Interviewer: How does a small protein grip a surface where greasy leucines and valines lie among charged side chains and exposed backbone? That is the problem at this largely helical site on ribonuclease VapC12 from Actinomycetes.

The target sequence is: MIVLDASAAVELMLTTPAGAAVARRLRGETVHAPAHFDVEVIGAIRQAVVRQLISDHEGLVVVVNFLSLPVRRWPLKPFTQRAYQLRSTHTVADGAYVALAEGLGVPLITCDGRLAQSHGHNAEIELVA

The starting minibinder, 73 residues long, is: PTRADYEAAFREVFADEPDVELVDPGDPSLDTLGYRDPDGRVHEFPLIAYPDSSAREMMEYQFDLFELYFGRR

The two are predicted to dock like this:
Amino acid sequence: MIVLDASAAVELMLTTPAGAAVARRLRGETVHAPAHFDVEVIGAIRQAVVRQLISDHEGLVVVVNFLSLPVRRWPLKPFTQRAYQLRSTHTVADGAYVALAEGLGVPLITCDGRLAQSHGHNAEIELVA
Amino acid sequence: PTRADYEAAFREVFADEPDVELVDPGDPSLDTLGYRDPDGRVHEFPLIAYPDSSAREMMEYQFDLFELYFGRR
């Protein structure tokens, strides 16, 4: 059981070298994410199209593939107070991932080095590269 | 890698999956490949080339994704 953040999911869905490491790390795991996960990932896929890393059609294909990925989504409300408590070192969005990982007692998988090196919380954050 | 390179790599990597078939995604001008899964659903994925990436490595990646979709359900 793991919590997956948007950075790792984007690497996975764009089939990057880091995404290959994410795919291997997810073997045998149930994947969890907070509800804003979808907006963050779809926004990043859109930016990949805007930056011409992928075509318009490829972006649509990647969105469909992302929505097929087996992820359990969690409502934000139970984690909002904890995310706010983390505001001095984390964005509220990142704080929600950390709060979910703390609440489930499971690792947060990320490709974001700054999040992986963060402190002031009780989550195990695992950098995948 | 050419489209033919990707297709050959797919057949090698998926050789032990007889219920998974390469399919034409309907537009050969697109940089995508498709396969039919054991449930009969067609999956399309983009063929994104990164520096020093091979067609074999891409298809091994797609196999890992295939296992995430079907090996854990």

Designer: Nothing here is measured in a lab: the structures are computed, and each effect is judged from the predicted interface. Every design is built on the best one so far, the incumbent, and compared with it.

Interviewer: What happens with Y50R in a binder loop and D64L in its second helix?

Designer: Predicted affinity is about the same, so the starting design stays. R50 keeps the tyrosine's hydrogen bond to the backbone of target L14 and its contact with T16, but loses target T15 and P17. L64 trades a salt bridge with target R27 for packing against target A23 and R24. Gains and losses may cancel.

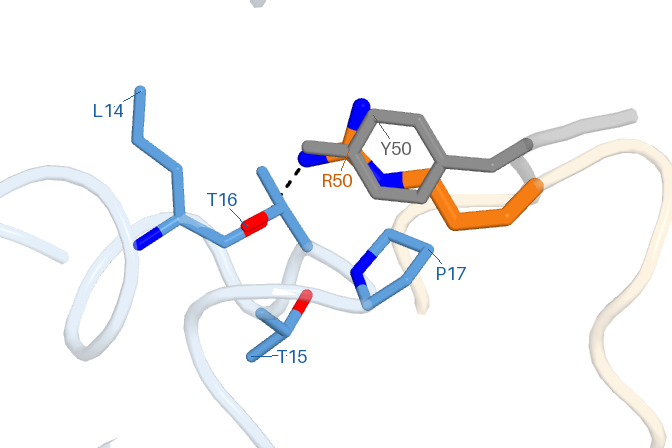
Y50R beside target L14, T15, T16 and P17, with the old side chain gray, the new one orange and target residues blue. The close-ups each come from a single predicted structure, whose polar contacts are dashed; a bond that most other predictions lack is treated as absent in the text.

Interviewer: And T32I in the first strand, with Y61I in the second helix?

Designer: This design is predicted to bind far better and becomes the incumbent. T32 only grazes target H57, whereas I32 rests against target E58 and V61. I61 gives up the tyrosine's hydrogen bonds to the backbone of target L12 and G19, keeps target T15 and A20, and adds A23. Branched hydrocarbon plausibly suits both patches, though the credit cannot be divided between the mutations.

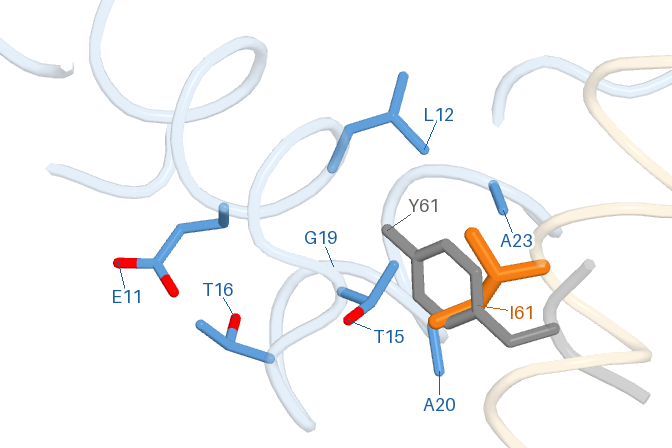
Y61I among target L12, T15, G19, A20 and A23.

Interviewer: What about two loop mutations, D31S and Y50F?

Designer: Predicted affinity is much lower, and neither is kept. S31 removes a negative charge near target E58, which looks harmless. F50, lacking the hydroxyl, loses the hydrogen bond to the backbone of target L14, along with packing on target T15 and P17. I suspect that loss, although the pair does not isolate it.

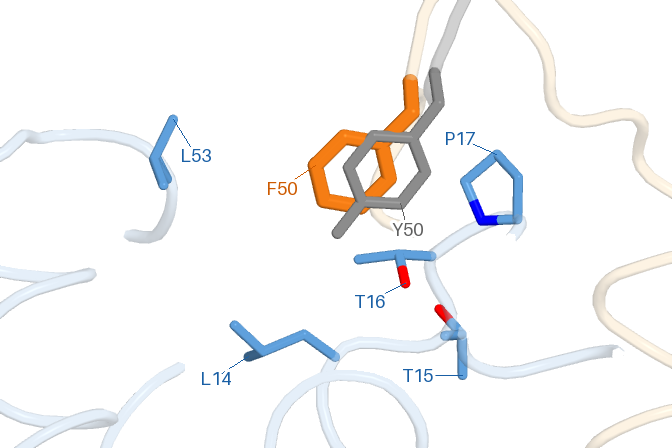
Y50F with target L14, T15, T16, P17 and L53.

Interviewer: Suppose D31F comes with E44V, in the second strand.

Designer: That is expected to hurt badly, so the incumbent stands. Beforehand, D31 lies near the like charge of target E58, and E44 just brushes target V61 and N65. Afterwards the binder cannot be placed reliably, and those faint earlier contacts do not explain why.

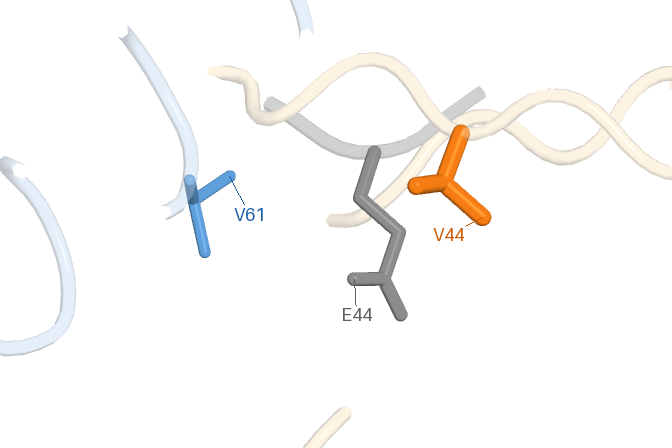
E44V near target V61, with the variant laid onto the earlier design's pose.

Interviewer: How does M58F fare alone, in the second helix?

Designer: It is predicted to bind worse and is set aside. The ring sits against target T15, which methionine hardly reaches, but binder I32 loses its contact with target E58. A local gain may come at the cost of fit elsewhere.

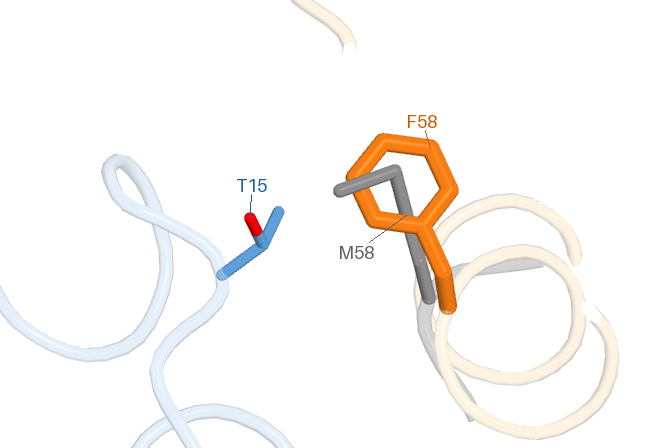
M58F next to target T15.

Interviewer: What does E44D do?

Designer: The predicted effect is strongly negative, so E44 stays. Glutamate only skims target V61 and N65, yet with aspartate no dependable binding arrangement emerges. The charge is unchanged, so length may matter, or aspartate's poorer fit to strands. The contacts cannot settle it.

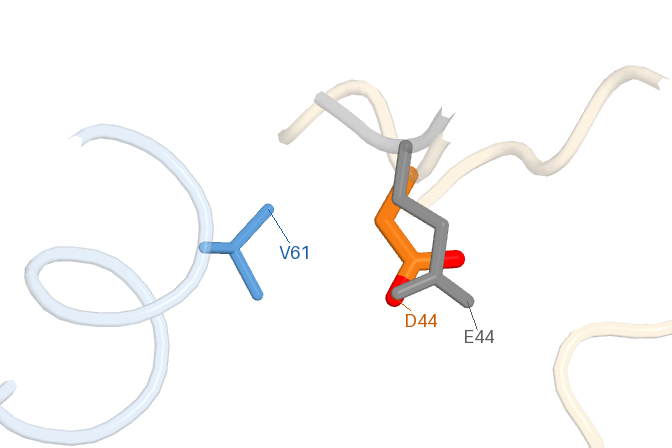
E44D near target V61, with the variant superimposed on the earlier design's pose.

Interviewer: Take P46A in the second strand together with D64F.

Designer: Predicted affinity is lower, and both are dropped. A46 retains target E58 but loses the proline's contact with target V62. F64 spreads over target L12, A23, L26 and R27, while binder E67 takes over the salt bridge to R27. Meanwhile binder L65 and L68 lose their hold on target L12 and L26, so the ring may merely displace its neighbors.

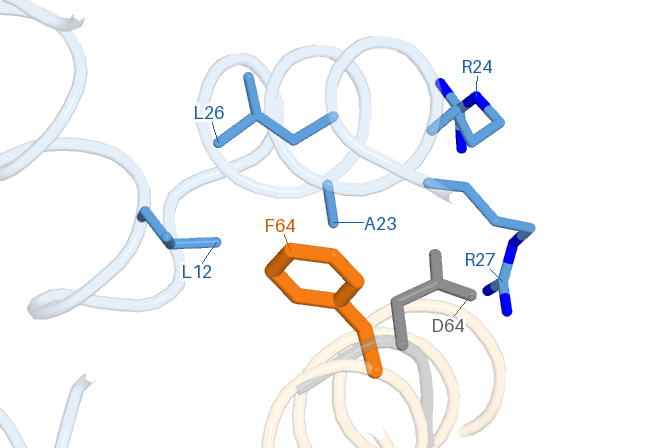
D64F among target L12, A23, R24, L26 and R27.

Interviewer: And I48K, in the loop after that strand?

Designer: The design is predicted to bind far worse and is discarded. I48 lies against target I54, while the lysine variant has no trustworthy placement. A likely reason is the cost of pushing a charge against a hydrophobic patch, away from water.

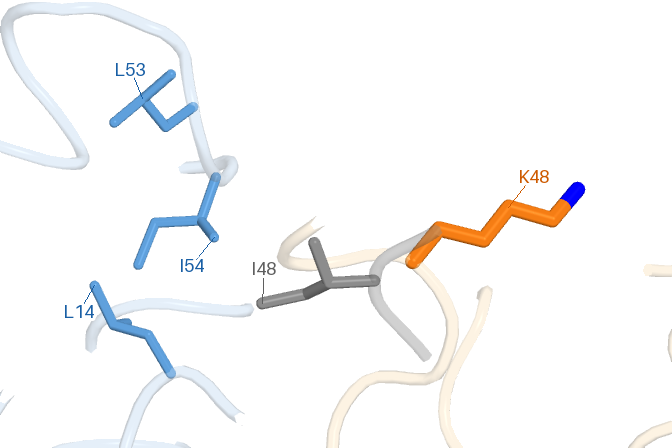
I48K with target L14, L53 and I54.

Interviewer: What comes of Y50A?

Designer: It is expected to hurt greatly, so tyrosine remains. Y50 hydrogen-bonds to the backbone of target L14 and covers target T15, T16 and P17. A methyl group cannot span that surface, and the modelled complex becomes uncertain. This single mutation points to Y50 as an anchor.

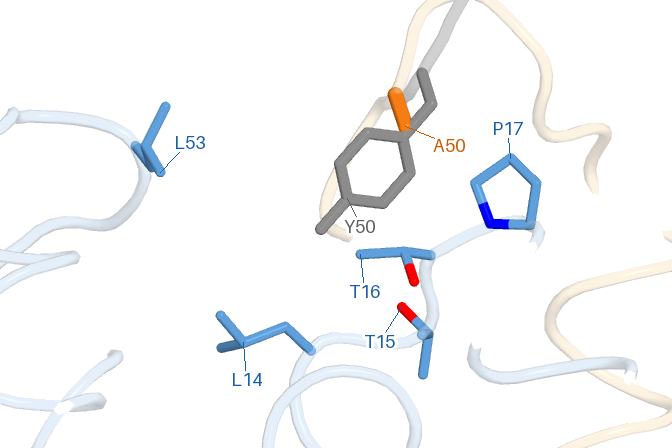
Y50A facing target L14, T15, T16, P17 and L53.

Interviewer: How about L68M, toward the end of the second helix?

Designer: The predicted effect is neutral, and leucine is retained. Methionine keeps the contacts with target L26 and P70 and adds target L69, while binder Y69 loses a hydrogen bond to target N65. Either hydrophobic side chain seems adequate here.

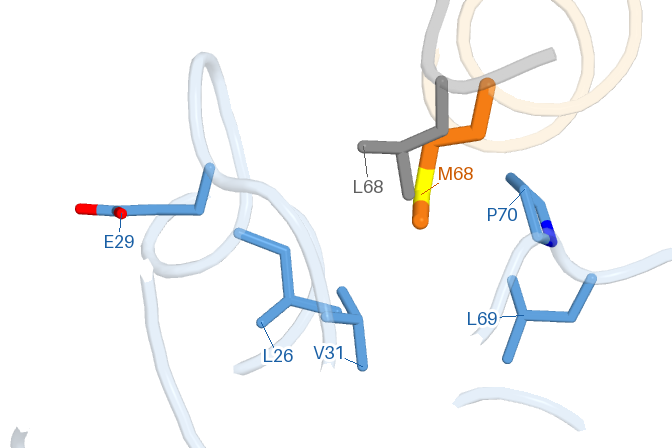
L68M near target L26, L69 and P70.

Interviewer: What of F45I in the second strand, with S53H in a loop?

Designer: Predicted affinity hardly moves, so neither carries forward. I45 loses the ring's light touch on target V61 and N65. Where S53 only grazes target P17, H53 hydrogen-bonds to the backbone of target T15 and leans on T16. Losses elsewhere, including binder P46 against target V62, may offset that gain.

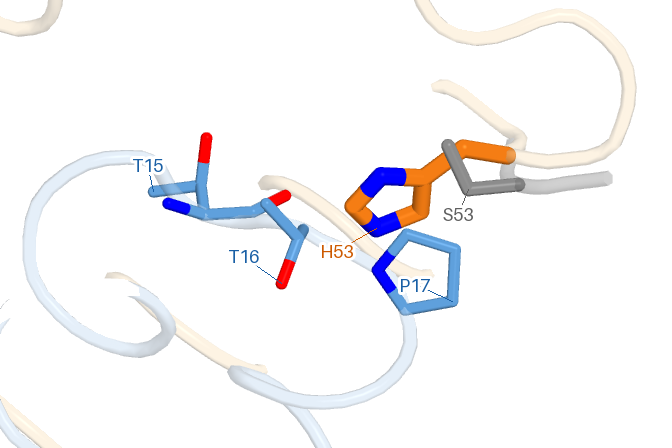
S53H beside target T15, T16 and P17.

Interviewer: And S53Q by itself?

Designer: Predicted affinity is higher, making this the new incumbent. Glutamine forms a hydrogen bond to the backbone of target T15, which serine seems too short to reach. That apparently outweighs the lost contact between binder Y69 and target P70. Histidine makes such a bond too, but its companion mutation prevents a clean comparison.

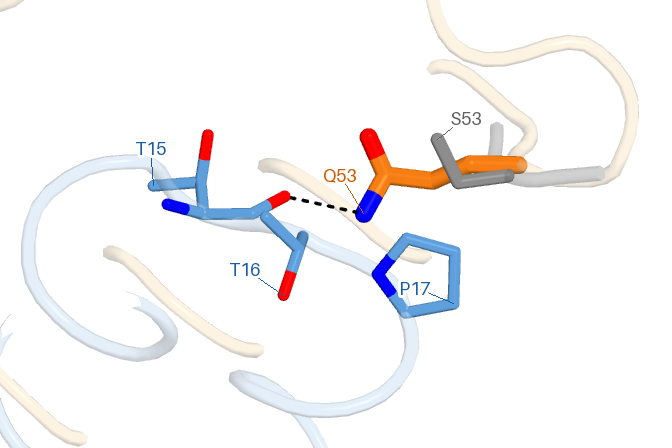
S53Q alongside target T15, T16 and P17.

Interviewer: What if I32L is combined with M58F?

Designer: The pair is predicted to bind better, and both join the incumbent. L32 keeps target V61 and releases target E58, which gains a backbone hydrogen bond with binder D31. F58 rests on target T15, as methionine does in the preceding design. Binder Q53 and I61 also pick up target P17 and G19, respectively. Since M58F alone is expected to hurt in the earlier background, either leucine compensates or the ring fits differently with L32 and Q53 present.

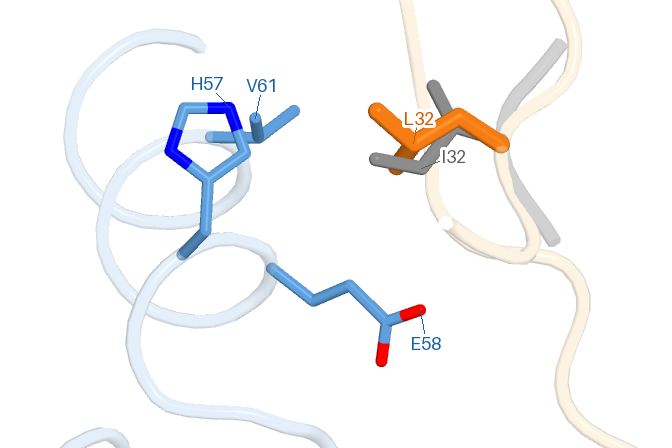
I32L with target H57, E58 and V61.

Interviewer: Where do the loop mutations D27E and A49S lead?

Designer: To essentially unchanged predicted affinity, so the incumbent holds. Neither original residue has a lasting contact with the target. E27 now reaches target H57, while S49 still makes none. An added touch at the rim seems to count for little.

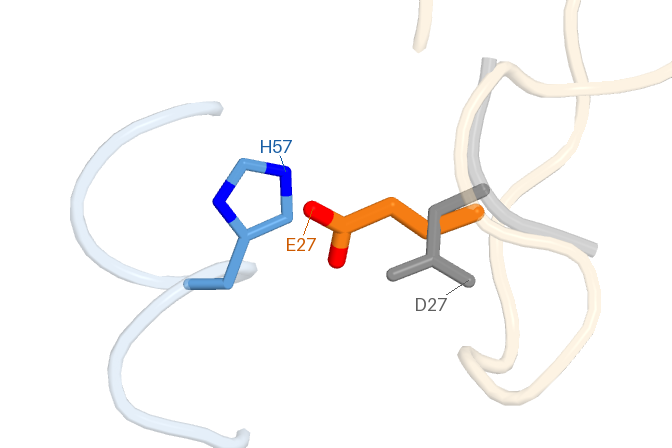
D27E near target H57.

Interviewer: And D27E with its loop neighbor G26E?

Designer: That is expected neither to help nor to hurt, and it is not adopted. Neither position engages the target consistently, before or after, although binder L32 gains contact with target E58. The extra charge probably stays in water.

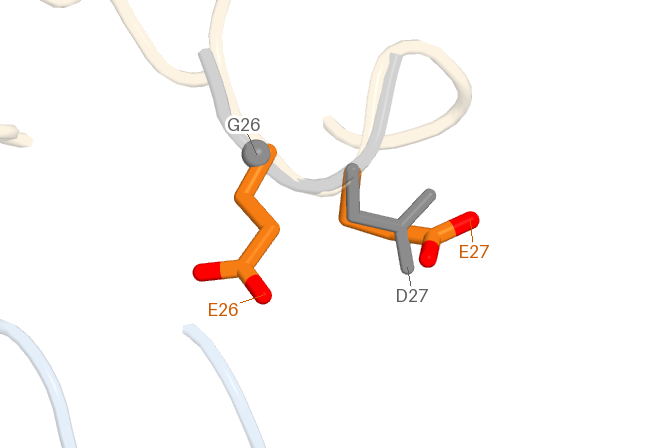
G26E and D27E, with no target residue close enough to be drawn.

Interviewer: What happens with F45V and F58Y?

Designer: The predicted effect is negative, so both phenylalanines stay. V45 loses the slight contacts with target V61 and N65. Y58 still lies on target T15 without gaining a hydrogen bond to the target, and the bond between binder D31 and target E58 disappears. Either mutation could be responsible.

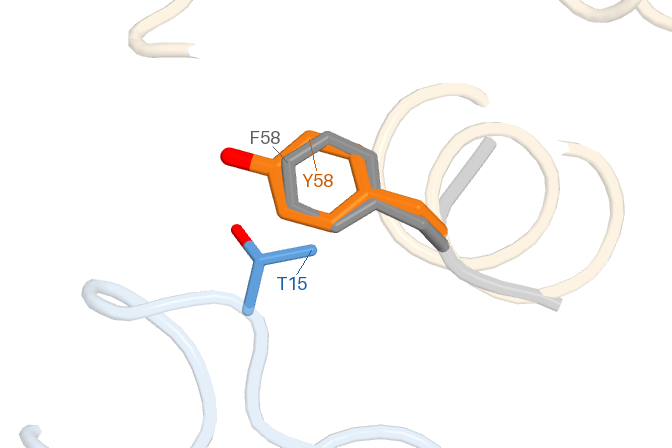
F58Y next to target T15.

Interviewer: Consider L32Y with the loop mutation D52L.

Designer: Predicted affinity is far lower, and the pair is rejected. Y32 reaches beyond target V61 to H57 and E58, hydrogen-bonding to the latter's backbone, while L52 loses a faint contact with target P17. Binder D31 loses its bond to target E58, and binder P46 and I48 let go of target V62 and L53. The bulky ring may pry that region apart, though D52L could contribute.

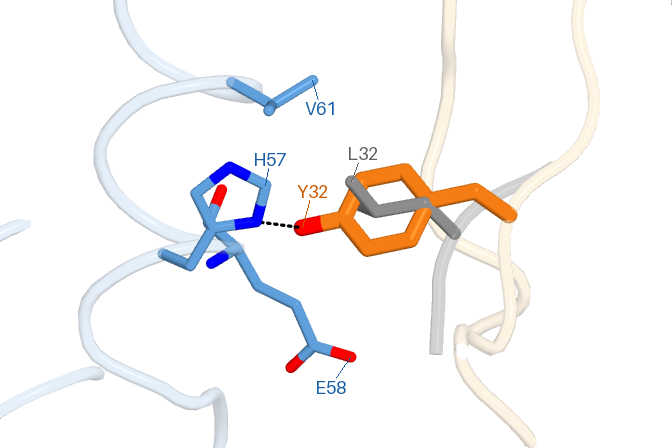
L32Y against target H57, E58 and V61.

Interviewer: What about L32Q alone?

Designer: It is predicted to bind worse, so leucine stays. L32 sits against target V61, whereas glutamine only brushes target H57, E58 and V61. The two side chains are similar in size, which suggests that hydrophobic character matters here.

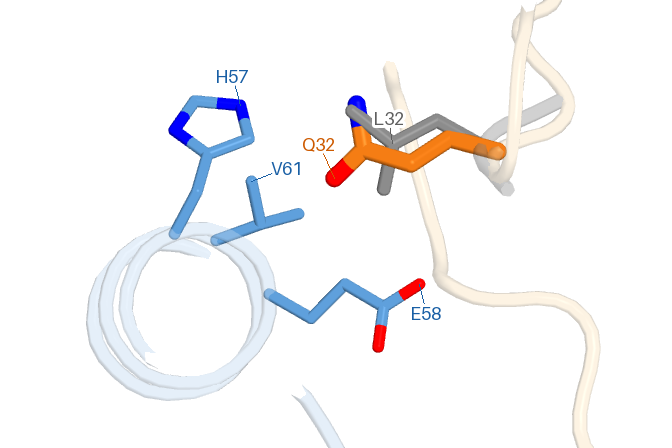
L32Q near target H57, E58 and V61.

Interviewer: And F45H with I48D?

Designer: Together they are expected to hurt severely, and neither is kept. In the incumbent, F45 skims target V61 and N65, and I48 nestles against target L53 and I54. The variant's position on the target is unreliable. This echoes I48K, with a charge facing a greasy patch, although F45H may share the blame.

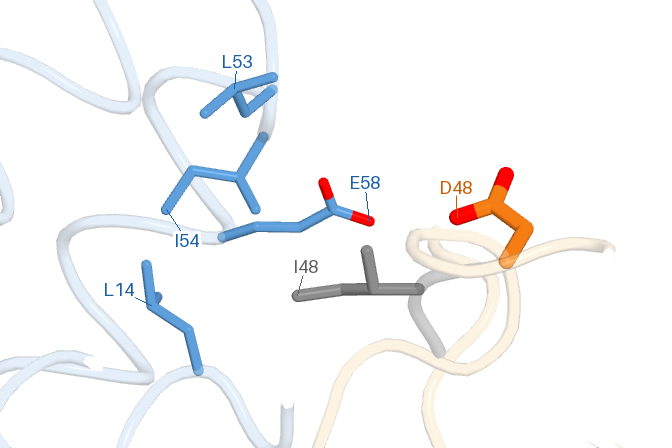
I48D with target L14, L53, I54 and E58.

Interviewer: Which design comes out best overall?

Designer: The one carrying T32L, S53Q, M58F and Y61I relative to the start. It is predicted to bind far better than the starting design, and its interface is modelled with confidence.

Its sequence is: PTRADYEAAFREVFADEPDVELVDPGDPSLDLLGYRDPDGRVHEFPLIAYPDQSAREFMEIQFDLFELYFGRR

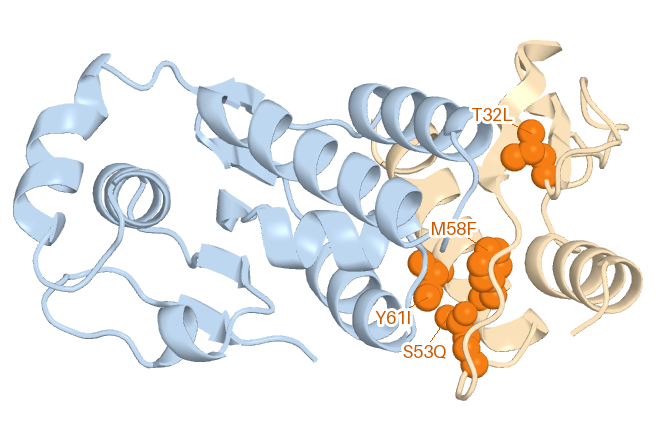
The whole final complex, with the target pale blue, the binder pale orange and the side chains that differ from the start as orange spheres.

Interviewer: So what does this target want from a binder?

Designer: The predictions favor moderately sized hydrophobic side chains on its nonpolar patches: leucine or isoleucine at binder position 32 against target V61, isoleucine at 48 against target L53 and I54, and leucine or methionine at 68 against target L26. Isoleucine at 61, over target T15, G19 and A20, and phenylalanine at 58, on target T15, belong to the favored combination, though neither shows a benefit in isolation.

They also favor polar groups that reach the target's backbone, with binder Y50 bonding to target L14 and binder Q53 to target T15. Around these, the best design keeps binder P46 on target V62, a salt bridge from binder D64 to target R27, and backbone hydrogen bonds linking binder E44 and Y69 to target N65.

The predictions argue against charge at binder position 48, cutting back Y50, shortening E44, and placing glutamine or possibly a large ring at 32. Above all, they favor mutations that suit the whole interface, since a side chain can gain contacts while its neighbors lose theirs.